Mutations in a nanobody against a Cyclophyllidea peptidylprolyl isomerase

Target: MLLTLAVGLVCVAGLNAEKLKEVEVEILGVPCRKFVQKGDYVHVFYVGRLYESKKQFDSNVGGEPIRITVGGGQVIAGWEEGLVGTCEGERRRLRIPSSMGYGARGYGDLIPPDSDLEFDIEVVRIDKRKEEF

Starting nanobody (numbered sequentially, not by an antibody scheme): QVQLVESGGGLVQAGGSLRLSCTASGYTLSISDVAWYRQAPGKERELVAAISTSGTTNYADSVKGRFTISRDNTKNTVSLQMDSLKPEDTAVYYCNALFLYRGGPVKTEFWGQGTQVTVSS

Predicted complex (target, then binder):
């Protein structure tokens, strides 16, 4: 199955990117056999960047994946939303509005106030939780 | 058990001053970015001021020049000096401590229970 390439109109917008209003998900992987649901433990590699400048502020690539529980409040809201439905082995690019990241406060000198974020993520393993009745 | 406890709230006349304090137990504030938020009735919670581990500050436009956030790591305390208070500053004020693992998406976050500030005309 060939992916349909979205045709973007090249615009001379130039001096700034539009501020994001919602999480945008771009899927960079193969078709799904096993997918993330709320309550699952997921093992993730990532690179995090400021959306506008593309300046990297964090990555665990080259080390160990992080393990998190989806829906457990362990990560920013944009990750909670962007991980659900992600396939095991899938790479995604998440574009996260600041309201679902670090908001108006930012974080120290690393993440300025009102920063939209971009993450490349790879879910390398999904440990499914037992469902409750 | 981690606790953030706010103090210093109360009733004050417009133009007056208050100093809020946030003290942590079971947790060392010096490793965290600390912020004050406020929530007025019928409104969403909003950032008031934040102070980083290095002392860099960030203020909401509505409070710049009137409010000053500061930290005293020897007392495990962050304070908010509020001068030239206005009725629109009336809200519950919350202390928040945020630590990001490696600056990334994984966080540790604590909230205080809040302290009421009421500014009368």
């Amino acid at each position: 199955m060939l992916l349909t390439l979205a045709v973007g109109l090249v615009c001379v917008a130039g001096l700034n990117a539009e501020k994001l209003k919602e999480v945008e998900v771009e899927i960079l992987g193969v078709p799904c056999r096993k997918f993330v649901q709320k309550g699952d433990y997921v093992h993730v590699f990532y690179v995090g960047r400021l959306y506008e400048s593309k300046k990297q502020f964090d990555s665990n690539v080259g080390g160990e994946p992080i393990r998190i529980t989806v829906g457990g409040g362990q990560v920013i809201a944009g990750w909670e939303e962007g991980l659900v439905g992600t396939c095991e082995g899938e790479r995604r690019r998440l574009r996260i509005p600041s309201s679902m990241g670090y908001g108006a406060r930012g974080y120290g000198d690393l993440i300025p106030p009102d920063s939209d974020l971009e993450f490349d993520i790879e879910v390398v393993r999904i440990d499914k939780r037992k469902e409750e009745f | 058990q981690v606790q953030l406890v706010e103090s210093g709230g109360g009733l004050v006349q417009a133009g007056g001053s208050l100093r809020l304090s946030c003290t942590a137990s079971g947790y060392t504030l010096s490793i965290s970015d600390v912020a004050w938020y406020r929530q007025a009735p019928g409104k969403e919670r909003e950032l008031v001021a934040a102070i980083s581990t290095s002392g860099t500050t960030n203020y909401a436009d509505s409070v710049k020049g009137r409010f000053t956030i500061s930290r005293d790591n020897t007392k495990n305390t962050v304070s908010l000096q509020m001068d030239s208070l206005k009725p629109e500053d009336t809200a519950v004020y919350y202390c928040n401590a945020l630590f990001l693992y490696r600056g990334g998406p994984v966080k540790t976050e604590f909230w205080g229970q809040g302290t009421q500030v009421t500014v009368s005309s």

All structures and binding effects here are computed rather than measured.

1. In the binder's CDR3, Leu100 packs on target Tyr102 and Tyr107, Gly103 grazes the surface, and Lys107 bonds backbone to backbone with target Gln74. How do p.Leu100Phe, p.Gly103Asn and p.Lys107Ser fare together? Prediction: The mutant ranks far lower than the starting design, which remains the current lead. No reliable pose emerges to explain why.

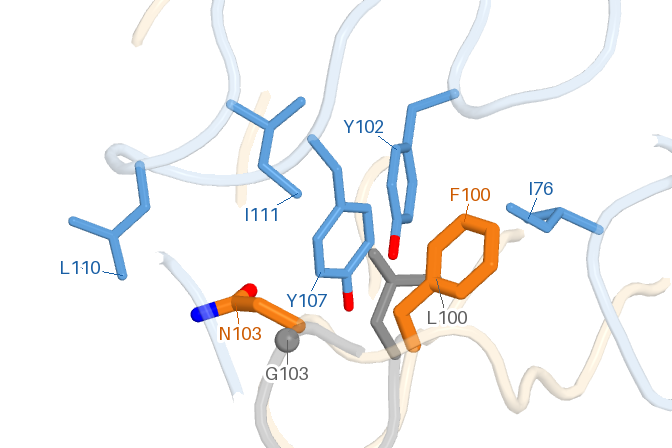
p.Leu100Phe and p.Gly103Asn near target Tyr102 and Tyr107, with old side chains gray, new ones orange and target residues blue. Only one of the repeated predictions is pictured each time, with dashes for its possible hydrogen bonds; only those that persist from model to model count as bonds in the text.

2. CDR3's Leu98 rests against target Arg105 and Tyr107. What does p.Leu98Ala do? Prediction: It greatly weakens modelled binding. The pose is uncertain, but alanine is probably too short to supply leucine's packing.

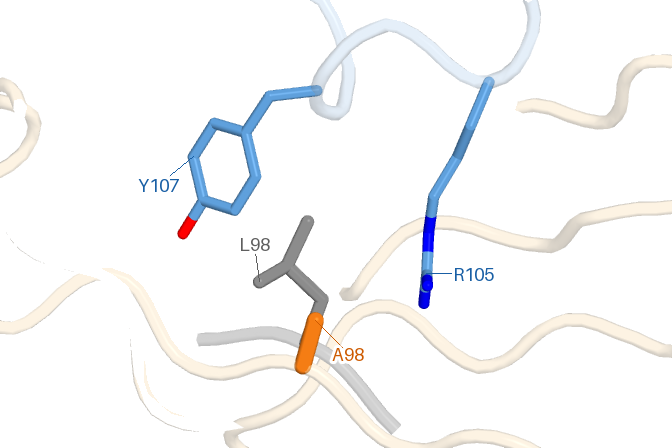
p.Leu98Ala with target Arg105 and Tyr107.

3. What about p.Leu100Phe alone, against target Tyr102 and Tyr107? Prediction: It underperforms the current lead in silico. The ring keeps both contacts and adds target Ile76, so the contacts do not explain the loss. Mutant 1's steeper fall probably involves its other mutations.

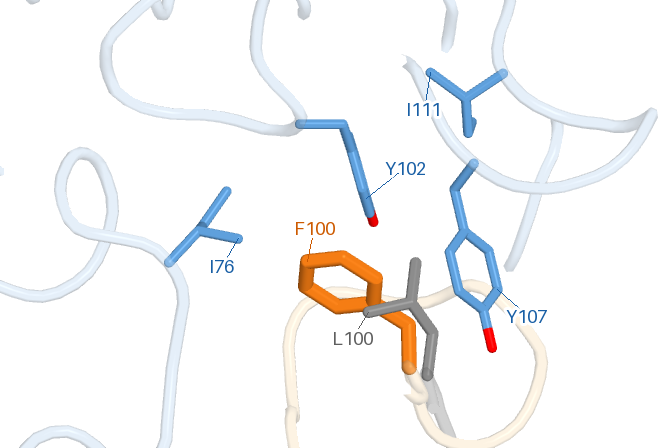
p.Leu100Phe with target Ile76, Tyr102 and Tyr107.

4. CDR2's Ser54 just brushes target Asp109. How does p.Ser54His compare? Prediction: It ranks lower. Histidine finds no stable contact, suggesting that a small hydroxyl better suits the carboxylate.

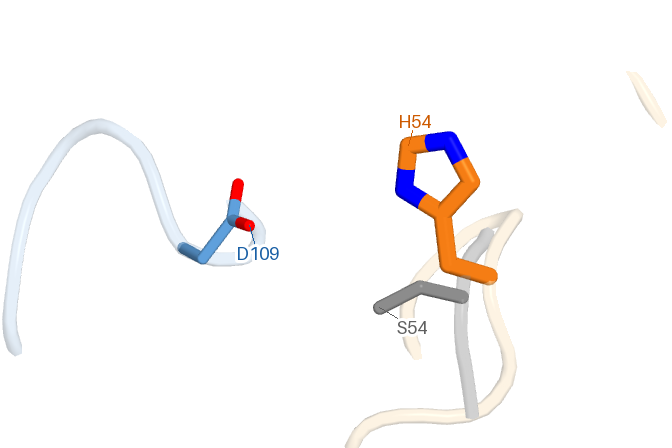
p.Ser54His with target Asp109.

5. Binder Leu98 and Leu100 pack on target Tyr107, which Phe99 only skims. What follows from p.Leu98Ile, p.Phe99Lys and p.Leu100Arg? Prediction: The mutant is expected to be a weaker binder. Without a dependable pose, the cause is unclear, though added positive charge near target Arg105 may be unwelcome.

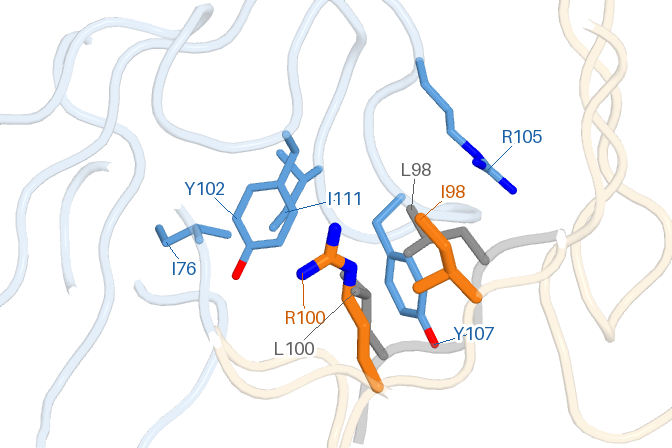
p.Leu100Arg and p.Leu98Ile with target Tyr102, Arg105 and Tyr107.

6. In CDR3, Phe99 skims target Tyr107, Gly104's backbone bonds to target Asp58 and Tyr102, and Val106 grazes target Ile66, Ile68, Gln74 and Val75. How do p.Phe99Lys, p.Gly104Ile and p.Val106Phe perform? Prediction: The mutant outperforms in silico and becomes the current lead. Ile104 nestles among target Phe57, Tyr102, Tyr107, Leu110, Ile111 and Phe119, its backbone bonding to Tyr46 and Asp58. Binder Phe106 packs on the four residues valine grazed, while Lys99 stays peripheral. Burying more hydrophobic surface probably helps, though no mutation is isolated.

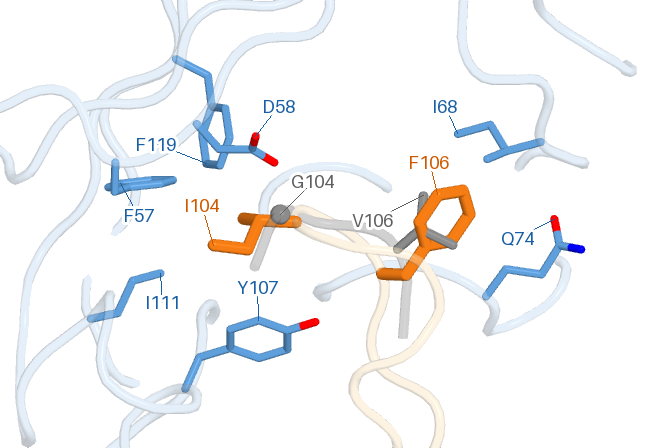
p.Gly104Ile and p.Val106Phe with target Phe57, Ile68, Gln74 and Phe119.

7. In the current lead, CDR1's Asp33 hydrogen-bonds to target Arg105 and Gly108, while CDR2's Ser54 and Asn58 bond to target Asp109 and Ala104, respectively. What comes of p.Asp33Ile, p.Ser54Phe and p.Asn58Phe? Prediction: The modelled interaction gets much weaker. No trustworthy pose results, but these nonpolar side chains cannot hydrogen-bond, which plausibly matters along this polar loop.

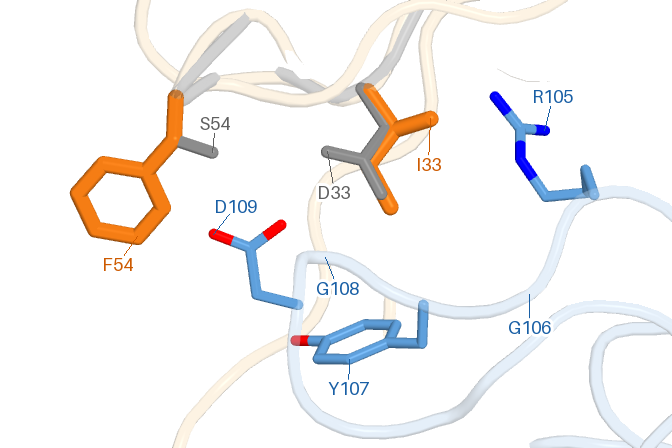
p.Ser54Phe and p.Asp33Ile, overlaid on the earlier design's pose, with target Arg105, Gly108 and Asp109.

8. CDR1's Ala35 lightly touches target Arg105, binder Leu98 packs on it, and binder Gly103 skims target Asp58 and Tyr107. How do p.Ala35Pro, p.Leu98Gly and p.Gly103Ser fare? Prediction: The mutant ranks far lower, with its placement unresolved. Losing leucine might suffice, as in mutant 2, and proline could also disturb the fold.

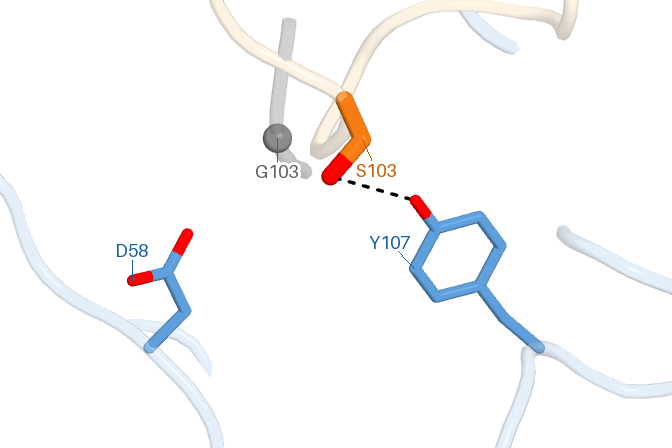
p.Gly103Ser with target Asp58 and Tyr107.

9. What does p.Leu98Ile alone do where leucine meets target Arg105 and Tyr107? Prediction: It weakens modelled binding. Isoleucine retains only the Arg105 contact, and binder Glu109 loses its salt bridge to that arginine. Branching nearer the backbone apparently fits less well, despite the equal size.

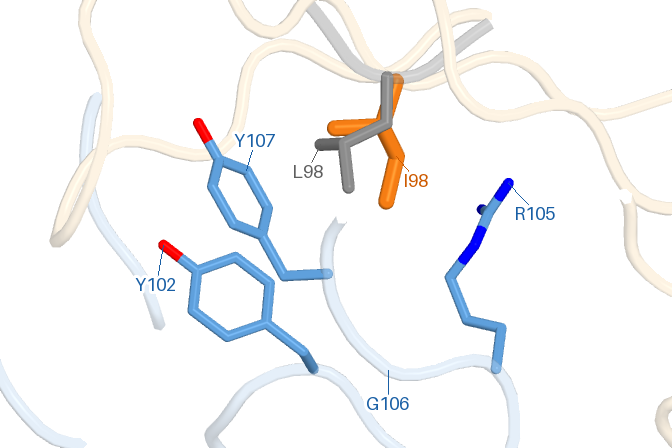
p.Leu98Ile with target Arg105 and Tyr107.

10. CDR3's Lys99 grazes target Tyr107, and its Thr108 has no consistent contact. What is the effect of p.Lys99Met and p.Thr108Asp? Prediction: The mutant is expected to be a stronger binder and becomes the current lead. Met99 makes no lasting contact and Asp108 merely brushes target Gln74, so the contacts leave the gain unexplained.

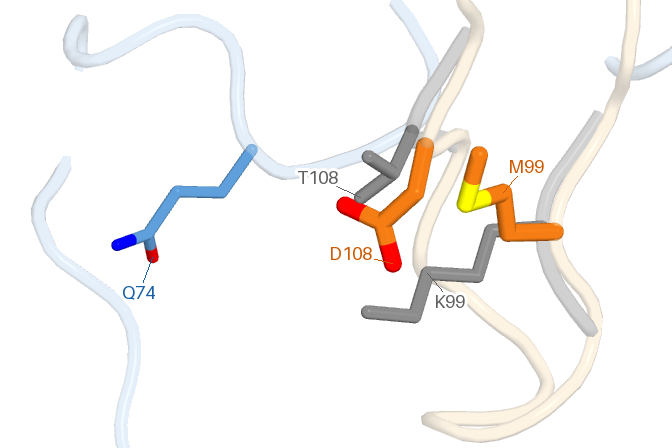
p.Lys99Met and p.Thr108Asp with target Gln74.

11. Binder Leu98 packs on target Arg105 and Tyr107, and binder Phe106 on target Ile68, Gln74 and Val75. How do p.Leu98Phe and p.Phe106Tyr compare? Prediction: They underperform by a wide margin in silico. Phe98 also reaches target Tyr102 and Tyr106 bonds to target Arg67's backbone, but binder Lys107 loses target Gly101 and Tyr102. The added bulk may displace CDR3, with either mutation possibly responsible.

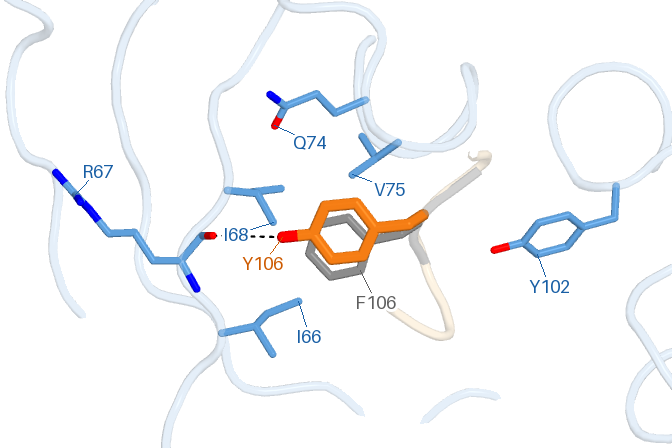
p.Phe106Tyr with target Arg67, Ile68, Gln74 and Val75.

12. Asn96, at the base of CDR3, hydrogen-bonds to target Arg105. What does p.Asn96Ser do? Prediction: It strengthens modelled binding, and the mutant becomes the current lead. Serine bonds to the arginine through both side chain and backbone, while binder Asp33 loses its backbone bond there. The shorter side chain may let the arginine settle closer.

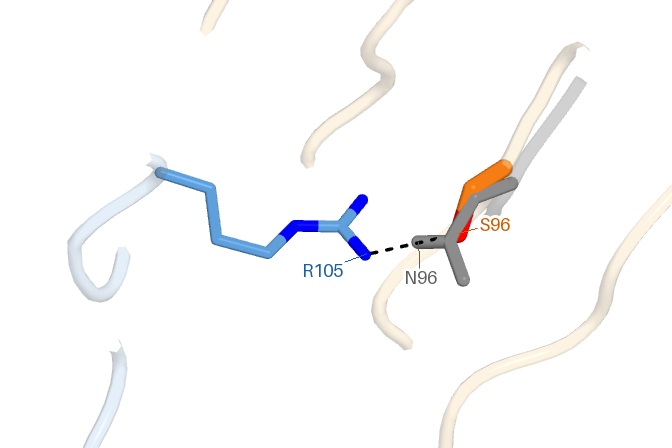
p.Asn96Ser with target Arg105.

13. CDR2's Ser52 grazes target Gly108 and Asp109, its Asn58 bonds to target Ala104 and packs on Pro113, and CDR3's Tyr101 has no stable contact. How do p.Ser52Thr, p.Asn58His and p.Tyr101Glu perform? Prediction: The mutant ranks higher and takes over as the current lead. Thr52 packs on target Gly108 and bonds to Asp109, His58 keeps only target Pro113, and Glu101 remains unengaged. Threonine's methyl and hydroxyl could explain the gain, but it is not tested alone.

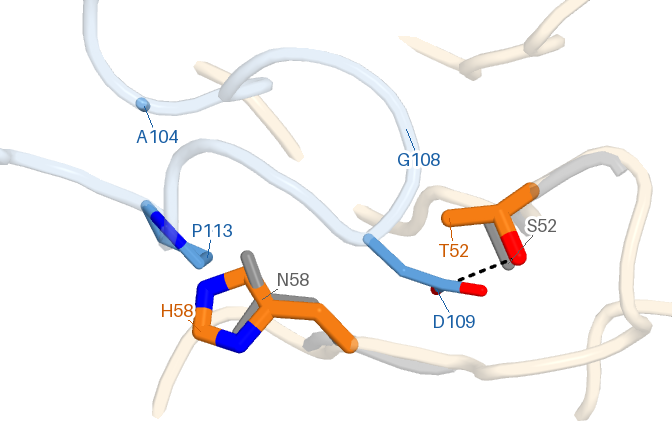
p.Asn58His and p.Ser52Thr with target Ala104, Gly108, Asp109 and Pro113.

14. CDR3's Pro105 sits against target Ile66, Val75 and Trp79, its backbone bonding to Ile76 and Tyr102. What follows from p.Pro105Val? Prediction: The modelled interaction gets much weaker. Valine keeps the packing and adds target Tyr46 but loses the Tyr102 bond, and binder Ile104 loses its Tyr46 bond and Phe119 contact. Proline's ring probably holds the loop in shape.

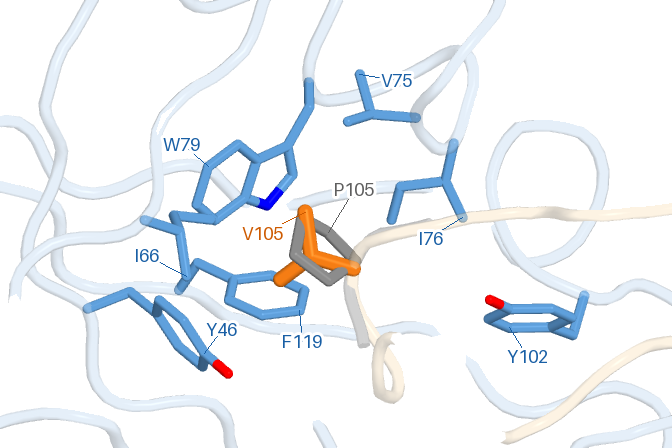
p.Pro105Val with target Tyr46, Ile66, Val75 and Trp79.

15. Binder Asp33 bonds to target Gly108's backbone, Leu98 packs on target Tyr107, and Pro105 on target Trp79. What about p.Asp33Tyr, p.Leu98Tyr and p.Pro105Gly? Prediction: The mutant ranks far lower and yields no convincing pose. Glycine sacrifices proline's rigidity and packing, though either tyrosine could also contribute.

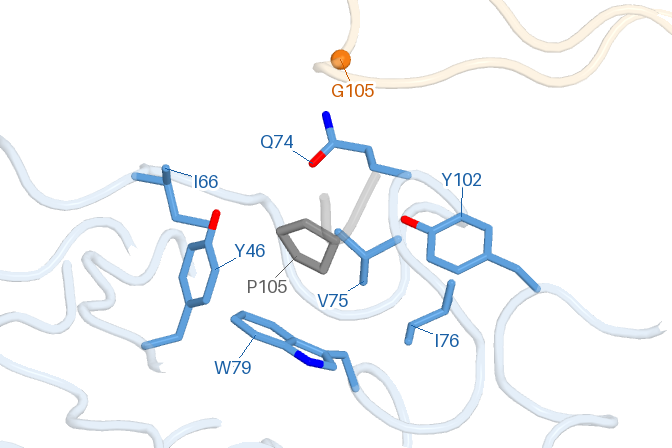
p.Pro105Gly, overlaid on the earlier design's pose, with target Ile66, Val75 and Trp79.

16. Binder Asp33 and Ser54 bond to target Gly108 and Asp109, respectively, and binder Phe106 covers target Ile68, Gln74 and Val75. How do p.Asp33Glu, p.Ser54Gly and p.Phe106Asn fare? Prediction: A much weaker binder is expected. Glu33 gains contacts, but Asn106 keeps only its backbone bond, and binder positions 54 and 56 both release target Asp109. The lost packing and hydrogen bonds probably outweigh the gains.

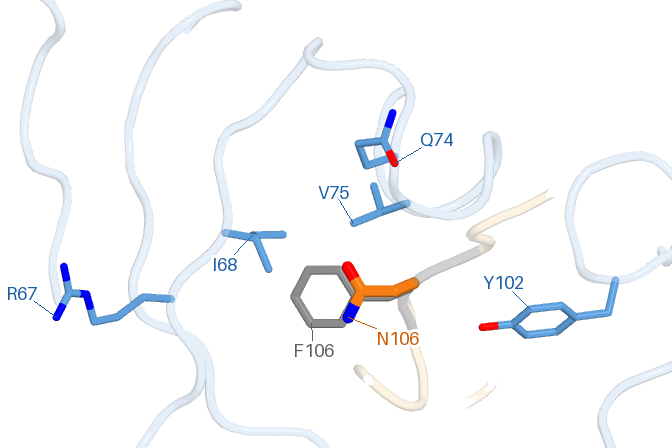
p.Phe106Asn with target Ile68, Gln74 and Val75.

17. CDR2's Thr56 bonds to target Asp109, binder Ile104 occupies the aromatic pocket, and binder Phe106 packs on target Ile68, Gln74 and Val75. What comes of p.Thr56His, p.Ile104Arg and p.Phe106His? Prediction: The mutant underperforms badly in silico. His56 keeps its bond, Arg104 forms a salt bridge with target Asp58 but loses Phe119, and His106 packs only on target Gln74. The salt bridge seemingly cannot repay putting polar groups against hydrophobic surfaces.

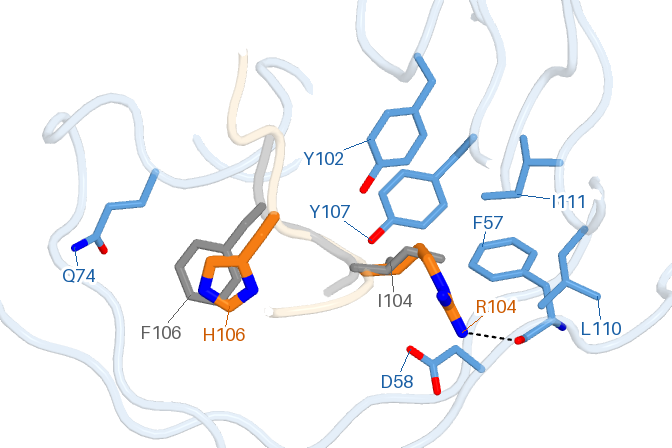
p.Ile104Arg and p.Phe106His with target Phe57, Asp58, Gln74 and Tyr102.

18. Binder Ile104 packs on target Phe57, Tyr102, Tyr107, Ile111 and Phe119. What does p.Ile104Pro do? Prediction: It ranks about level, and the current lead stays. Proline trades target Phe119 for Leu110, and binder Pro105 picks up Phe119, although binder Thr52 and Thr56 lose their bonds to target Asp109. Either nonpolar side chain seems able to fill the pocket.

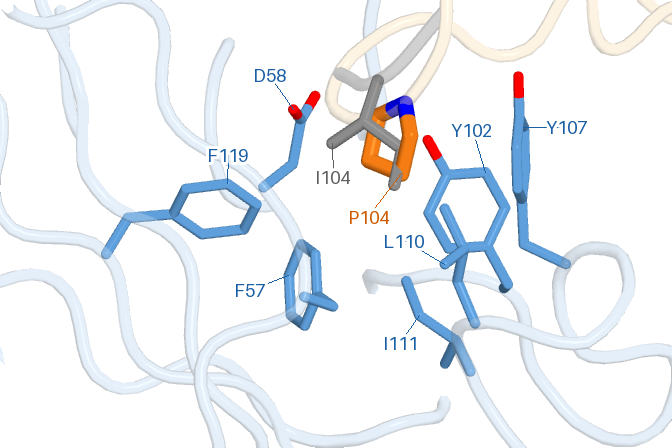
p.Ile104Pro with target Phe57, Tyr102, Leu110 and Phe119.

The best design is mutant 13, which also carries the mutations of mutants 6, 10 and 12, with Met99 replacing Lys99. It ranks far higher than the start, and its interface is predicted with confidence.

Final nanobody: QVQLVESGGGLVQAGGSLRLSCTASGYTLSISDVAWYRQAPGKERELVAAITTSGTTHYADSVKGRFTISRDNTKNTVSLQMDSLKPEDTAVYYCSALMLERGIPFKDEFWGQGTQVTVSS

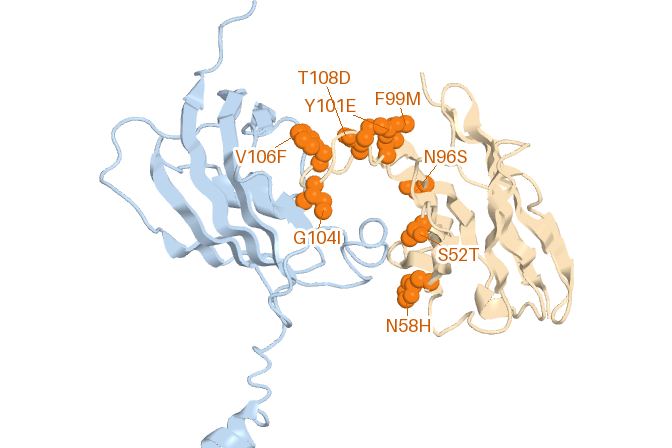
The whole final complex, with the target pale blue, the binder pale orange and side chains differing from the start as orange spheres.

The predictions favor a hydrophobic CDR3 tip: isoleucine or proline at binder position 104 in the pocket around target Phe57 and Tyr102, Pro105 against target Trp79, and Phe106 over target Ile68 and Val75. They favor leucine at binder positions 98 and 100, against target Tyr107, and serine at 96, which joins binder Glu109 in holding target Arg105. In CDR2, the small hydroxyl side chains of Thr52, Ser54 and Thr56 appear to suit target Asp109.

The predictions discourage shrinking or reshaping binder Leu98, replacing Pro105, and placing phenylalanine at 100 or histidine at 54. Polar residues at binder positions 104 and 106 also look unfavorable, though that evidence comes only from combined mutations.